The target was a DUF488 domain-containing protein from the Terrabacteria group.

Target sequence: MAHIQLKRVYTAAQREDGVRVLVDRLWPRGVVKGDGRVSCWLKEVAPTHELRRTFHRDHDFAAFARNYRTELSEREEAKEALRQLCALAKTVERVTLVFASKDEQHNNAVVLRNVLFKTCHL

Starting nanobody, numbered sequentially along its chain: QVQLVESGGGLVQAGDSLRLSCAASGRTSSIFIMGWFRQAPGKERERVASILLIVGRIDYADSVKGRFTISRDNAKRTLYLQMNTLKPEDTAVYYCAAKDLSLDKYWGQGTQVTVSS

The predicted pose of the binder on its target:
Amino acid sequence: MAHIQLKRVYTAAQREDGVRVLVDRLWPRGVVKGDGRVSCWLKEVAPTHELRRTFHRDHDFAAFARNYRTELSEREEAKEALRQLCALAKTVERVTLVFASKDEQHNNAVVLRNVLFKTCHL
Amino acid sequence: QVQLVESGGGLVQAGDSLRLSCAASGRTSSIFIMGWFRQAPGKERERVASILLIVGRIDYADSVKGRFTISRDNAKRTLYLQMNTLKPEDTAVYYCAAKDLSLDKYWGQGTQVTVSS
């Protein structure tokens, strides 16, 4: 089974989701803190505001993915957050990356999951 | 790189309470899990309580649920174990433990807790 799954944050939490980690830099509208949909918010692993705004403007997912991978490899806060996420994924039975985007195929969580598989020895 | 120093152990009577402290120093920002373990004479070391810091998830051994409470003071980098309603079976050396983001384990030297009848 997949060790890391992706879901929109708005989906009802299931026990099988394990730890639901919000990986967006902005808290999603309409999600109440403490209602169980977000177990922890790891905003430091999320794309920068500038990268998010550029992608929103140009809709170029390939460029977004390249630039986000660069942020994850070069920005100190993102590297530290990635280490935390790696440790978590190795420690719990399931991690679910949660995100607000309606586009479930072209978003930051998809890129992040691939980075985790390549770098975390899961 | 992480040093852990326990304190608060001692000799008490059954039914008493005792509070253990664990001061962490060194590269404490890399700590991912903290916990308390104990080892009674002739027994294997067993987990008493742990806290997964990123989520705040706390797990207790069944034998201490309802009697022991783990907590942490982030500002002082101190882990606590409040032990209420102590029983002779709780007699053990209590160890503070931590895992860092690489999942390397660190142990304190231990503090003796003895509960007499």

All structures and binding effects were predictions from modelled interfaces, and none was measured.

## Step 1: I54N

Binder I54, in CDR2, lay against target C40. One would expect the I54N variant to bind far more weakly than the starting design, which was kept. No reliable pose emerged. A polar amide probably substituted poorly for a hydrophobic contact.

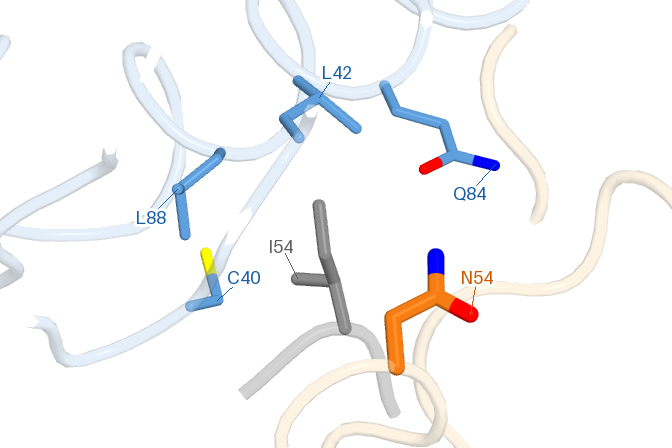
I54N laid onto the earlier pose near target C40, L42, Q84 and L88, with the old side chain gray, the new one orange and target residues blue. Throughout, dashed lines are the polar contacts of just the one model drawn; the text follows the consensus of the predictions, so the two can differ.

## Step 2: I54T

The same C40-contacting isoleucine became threonine. With I54T in the sequence, predicted affinity was much lower, and the starting design stayed. Again the binder could not be placed with confidence. Threonine is also β-branched but is smaller and more polar, so branching alone seemed insufficient.

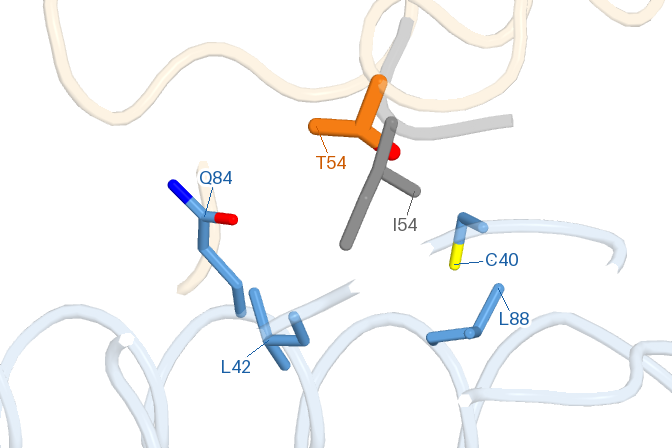
I54T laid onto the earlier pose near target C40, L42, Q84 and L88.

## Step 3: S30D, I33S, V55I

In CDR1, S30 had no stable contact and I33 only grazed target T91, while V55 in CDR2 met target C40. Together the replacements appeared to improve predicted binding, and this became the working design.

Neither D30 nor S33 held a steady contact, but I55 reached target V19 and binder L52 settled against target T91. Extra hydrophobic contact may have helped, though no single replacement could be credited.

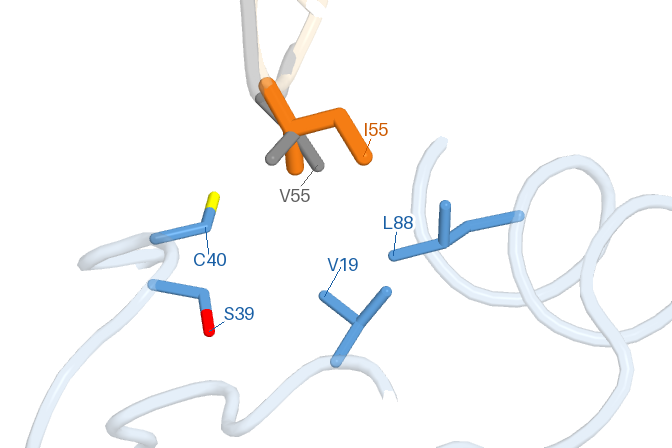
V55I beside target V19, S39, C40 and L88.

## Step 4: L52I

Binder L52, in CDR2, rested on target T91. The L52I variant's predicted affinity increased, and the replacement was carried forward.

I52 only brushed target L88, T91 and V92, but binder I55 gained contact with L88. Moving the branch closer to the backbone may have let the loop fit better around that leucine.

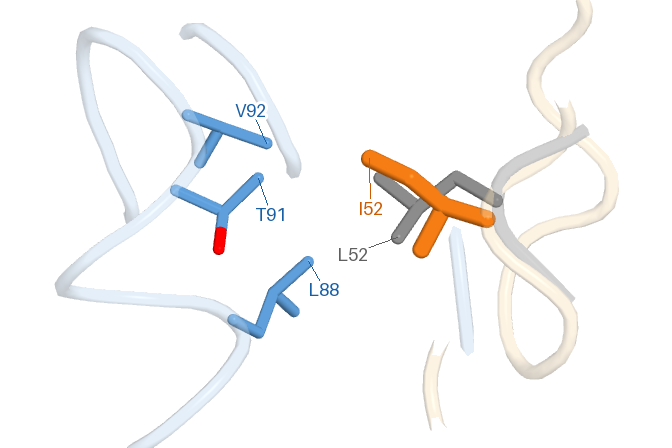
L52I beside target L88, T91 and V92.

## Step 5: I54Q, I55M, L101W

Binder I54 touched target Q84 and L88, I55 touched V19, C40 and L88, and L101 in CDR3 touched R83 and Q84. With these replacements, the binder ended up with far worse predicted binding, and they were dropped.

The pose was different: Q54 met target L88 and T91, M55 met C40, L42, Q84 and L88, and W101 moved to V92 and E93. The new side chains apparently did not suit the earlier arrangement.

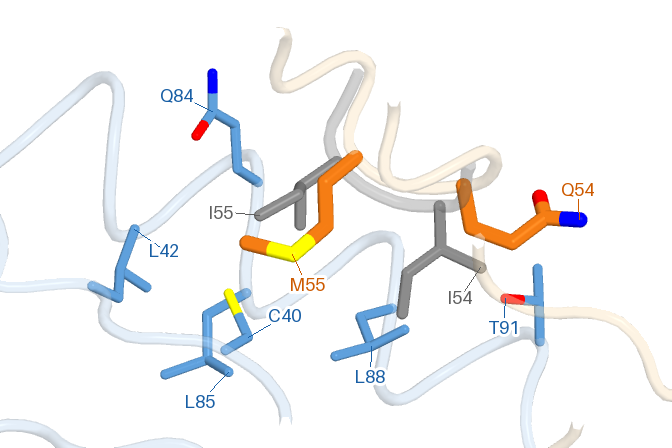
I55M and I54Q near target C40, L42, Q84, L85, L88 and T91, with the old binder laid onto the new pose.

## Step 6: F32E, I54F, L101F

Binder F32, in CDR1, covered target A87, L88 and T91. I54 met Q84 and L88, and L101 met R83 and Q84. One would expect this variant to bind much more weakly than the working design, and it was discarded.

No dependable pose was found. A charge against a largely nonpolar patch, or crowding by the new rings, could have been responsible.

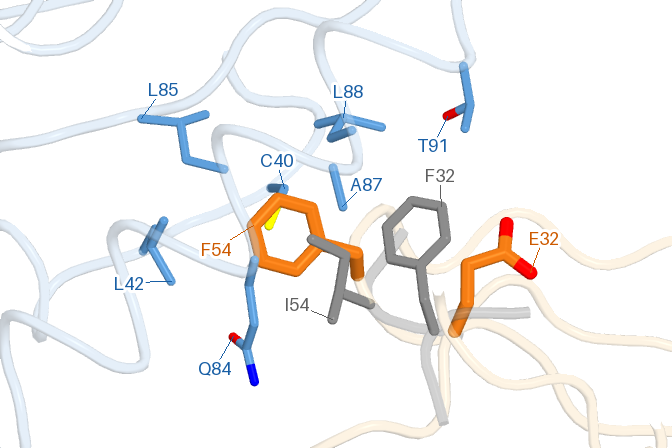
I54F and F32E near target C40, L42, Q84, L85, A87, L88 and T91.

## Step 7: L103Y

Binder L103, in CDR3, leaned on target K90. Once L103Y was in the sequence, computed affinity was far lower, so leucine stayed.

Y103 hydrogen-bonded to target T91 and the backbone of A87. Those bonds probably did not repay the loss of leucine's packing on lysine's aliphatic stem.

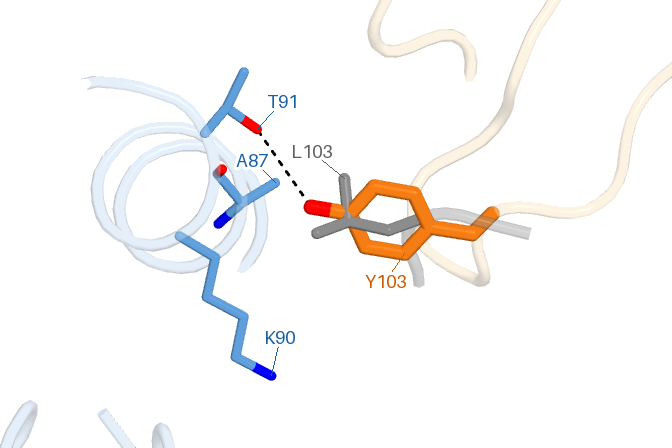
L103Y beside target A87, K90 and T91.

## Step 8: L101G

Binder L101 sat against target R83 and Q84. L101G appeared to improve modelled binding and joined the working design.

G101 made only glancing contact with target R83, Q84 and A87. However, the backbones of binder D30 and I31 gained hydrogen bonds to Q84, and binder F32 now packed against it too. Removing the side chain likely gave CDR1 room to approach the target helix.

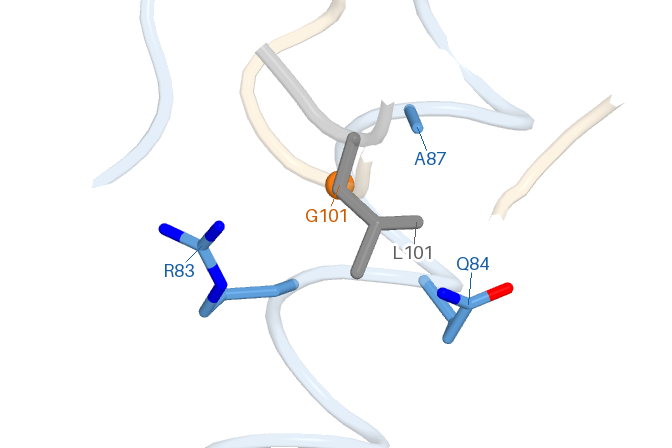
L101G beside target R83, Q84 and A87.

## Step 9: S29K, R57L, G101L

All three binder residues had light contacts: S29 with target E80 and Q84, R57 with V19 and V92, and G101 with R83, Q84 and A87. The variant's predicted affinity decreased, and it was set aside.

K29 merely grazed E80, and L57 had no lasting contact. L101 returned to R83 and Q84, while both CDR1 backbone bonds to Q84 vanished, along with a salt bridge from binder D30 to target R83. This fitted the idea that leucine obstructed CDR1.

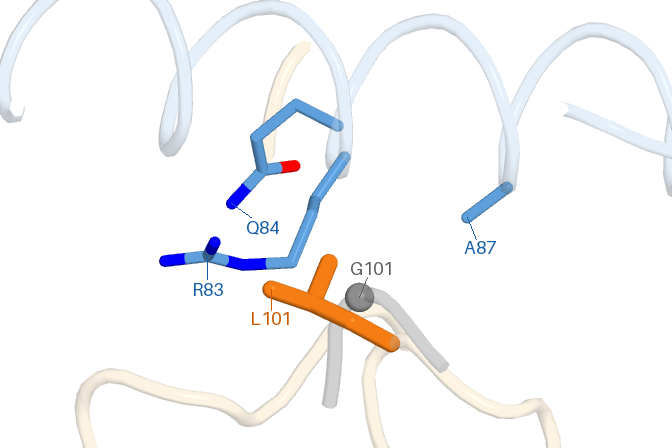
G101L beside target R83, Q84 and A87.

## Step 10: I31L, F32H, G101L

Binder I31 bonded to target Q84 through its backbone, F32 covered Q84, A87, L88 and T91, and G101 skimmed R83, Q84 and A87. With this set, the binder was predicted to bind worse, and the working design stood.

H32 kept A87, L88 and T91 and hydrogen-bonded to T91, while binder L103 traded A87 for T91. L101 again occupied R83 and Q84. Positions 30 and 31 lost their backbone bonds to Q84, a plausible part of the cost.

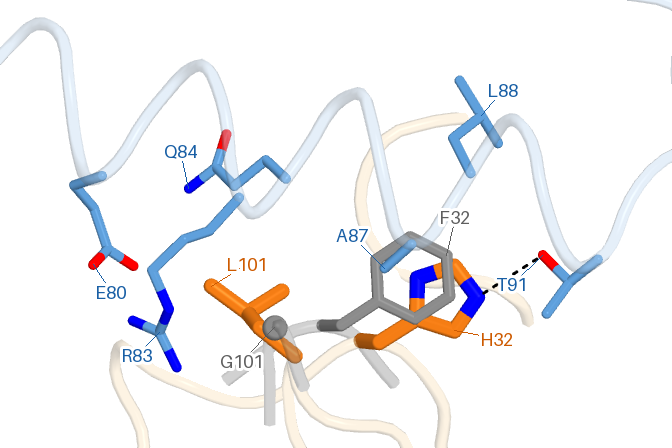
F32H and G101L near target E80, R83, Q84, A87, L88 and T91.

## Step 11: F32H, I54L, S102D

Binder F32 spanned target Q84, A87, L88 and T91, I54 met C40, Q84 and L88, and S102 hydrogen-bonded to R83. One would expect the variant to bind far less tightly than the working design, and it was not kept.

H32 bonded to T91 but lost Q84, L54 retained only C40, and D102 hardly reached R83 despite its opposite charge. Binder I52 gained packing on T91, apparently too little to compensate.

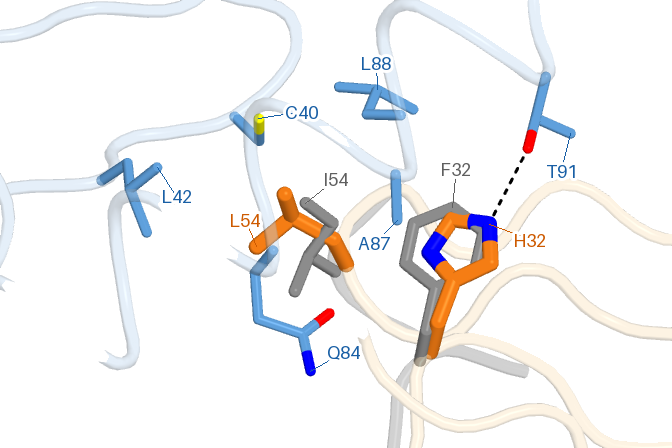
F32H and I54L near target C40, L42, Q84, A87, L88 and T91.

## Step 12: F32H

Binder F32, lying across target Q84, A87, L88 and T91, was replaced alone. With F32H in place, predicted affinity was much lower, and phenylalanine was retained.

No trustworthy pose emerged, suggesting that the smaller, more polar ring suited this patch poorly. The contacts did not explain why histidine had fared less badly in step 10.

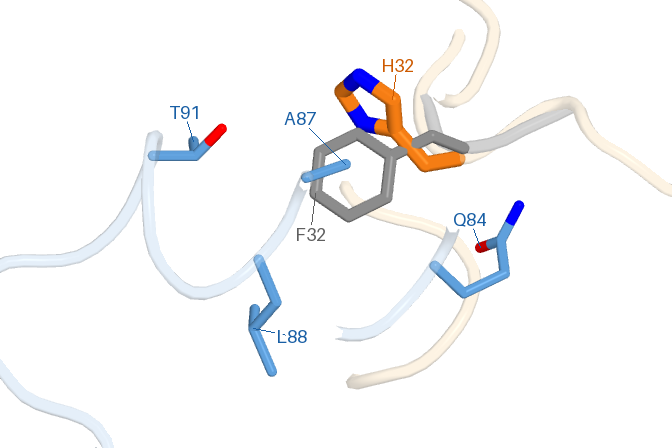
F32H laid onto the earlier pose near target Q84, A87, L88 and T91.

## Step 13: I55Y, G101N, S102W

Binder I55 contacted target V19, C40 and L88, G101 brushed R83, Q84 and A87, and S102 bonded to R83. The replacements appeared to impair predicted binding severely and were dropped.

The pose was too uncertain to read contacts from. Each residue had grown, so crowding was plausible but could not be traced to one position.

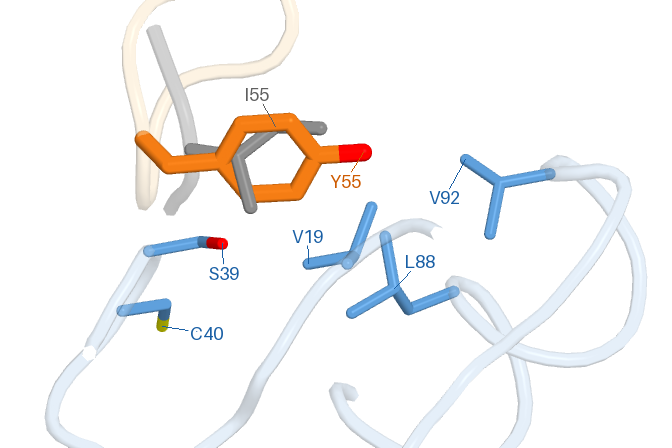
I55Y laid onto the earlier pose near target V19, S39, C40, L88 and V92.

## Step 14: I52M, R57Y, G101L

Binder I52 lightly touched target L88, T91 and V92, as R57 did V19 and V92, and G101 did R83, Q84 and A87. The variant's computed affinity decreased sharply, leaving the working design unchanged.

The pose shifted. M52 packed against L88 and T91, Y57 against V19, S39 and C40, and both L101 and I55 against Q84. CDR1 lost its salt bridge to R83 and its backbone bonds to Q84, which probably outweighed the added packing.

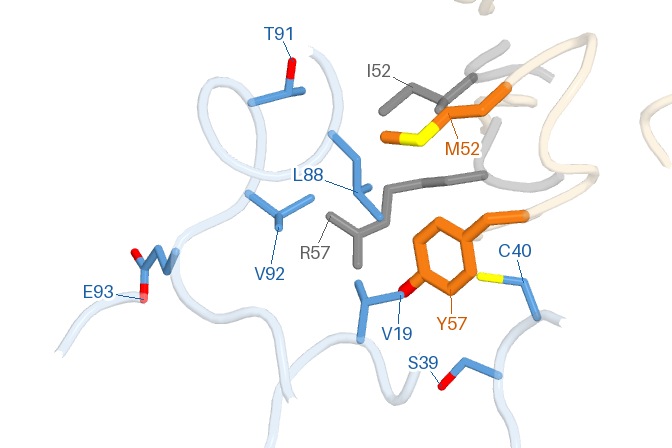
I52M and R57Y near target V19, S39, C40, L88, T91, V92 and E93.

## Step 15: R27G, F32Y, I54Y

Binder R27 had no consistent contact, whereas F32 and I54 shared target Q84 and L88, with F32 also on A87 and T91 and I54 on C40. With these replacements, the binder ended up far worse in predicted binding, and none was kept.

No convincing pose was obtained. The tyrosines may have brought too much bulk and polarity, although glycine could also have loosened CDR1.

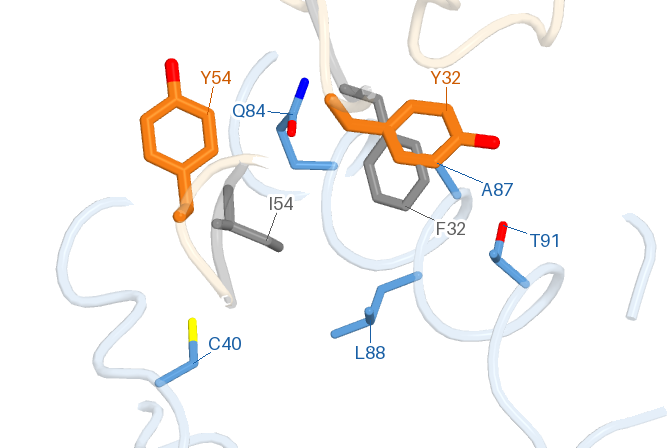
F32Y and I54Y laid onto the earlier pose near target C40, Q84, A87, L88 and T91.

## Step 16: I55L, R57L, G101D

Binder I55 lay against target V19, C40 and L88, R57 grazed V19 and V92, and G101 grazed R83, Q84 and A87. One would expect this variant to bind much more weakly than the working design, which was retained.

L55 kept the same partners, and L57 had no steady ones. D101 packed against R83 and Q84 and formed a salt bridge with R83, but binder F32 lost Q84 and S102 lost its bond to R83. Even a complementary charge at 101 seemed to displace neighboring contacts.

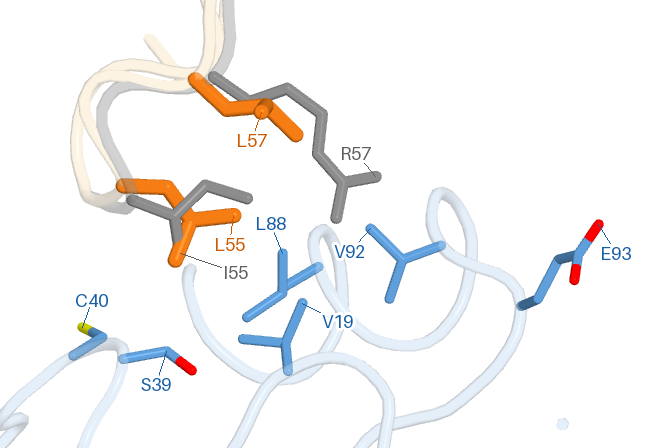
I55L and R57L near target V19, S39, C40, L88, V92 and E93.

## The final design and the target's preferences

The best design came from step 8. It carried S30D, I33S, L52I, V55I and L101G, had a confidently modelled interface, and was predicted to bind far better than the start.

Final sequence: QVQLVESGGGLVQAGDSLRLSCAASGRTSDIFSMGWFRQAPGKERERVASIILIIGRIDYADSVKGRFTISRDNAKRTLYLQMNTLKPEDTAVYYCAAKDGSLDKYWGQGTQVTVSS

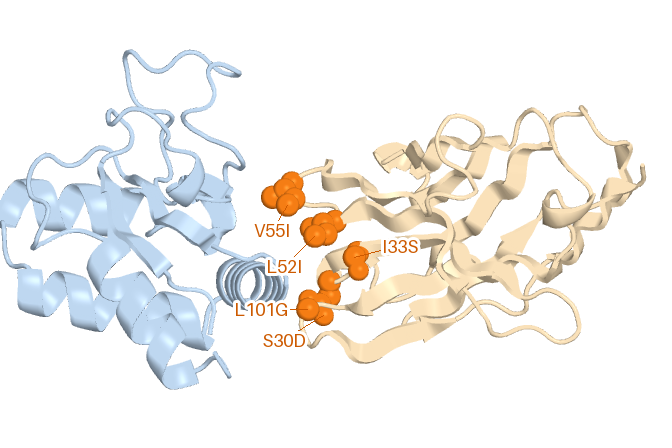
The whole final complex, with the target pale blue, the binder pale orange and side chains that differ from the start as orange spheres.

The predictions favored hydrophobic coverage of the target's helical face around A87, L88 and T91, extending to V19 and C40. Binder F32 supplied a nonpolar ring, I54 and I55 supplied branched aliphatic side chains, and L103 rested on target A87 and K90. At binder position 52, isoleucine was preferred to leucine despite its lighter contact.

Around target R83 and Q84, the predictions favored room for polar contacts. Glycine at binder 101 apparently let the D30 and I31 backbones reach Q84, while D30's acidic side chain and S102's hydroxyl engaged R83.

The clearest things to avoid were small polar residues at binder 54, histidine at 32, tyrosine at 103 and leucine at 101. Other side chains at 101 and aromatics at 54 or 55 also fared poorly, though only in combinations. New hydrogen bonds or salt bridges did not improve predicted binding when they came at the expense of this network.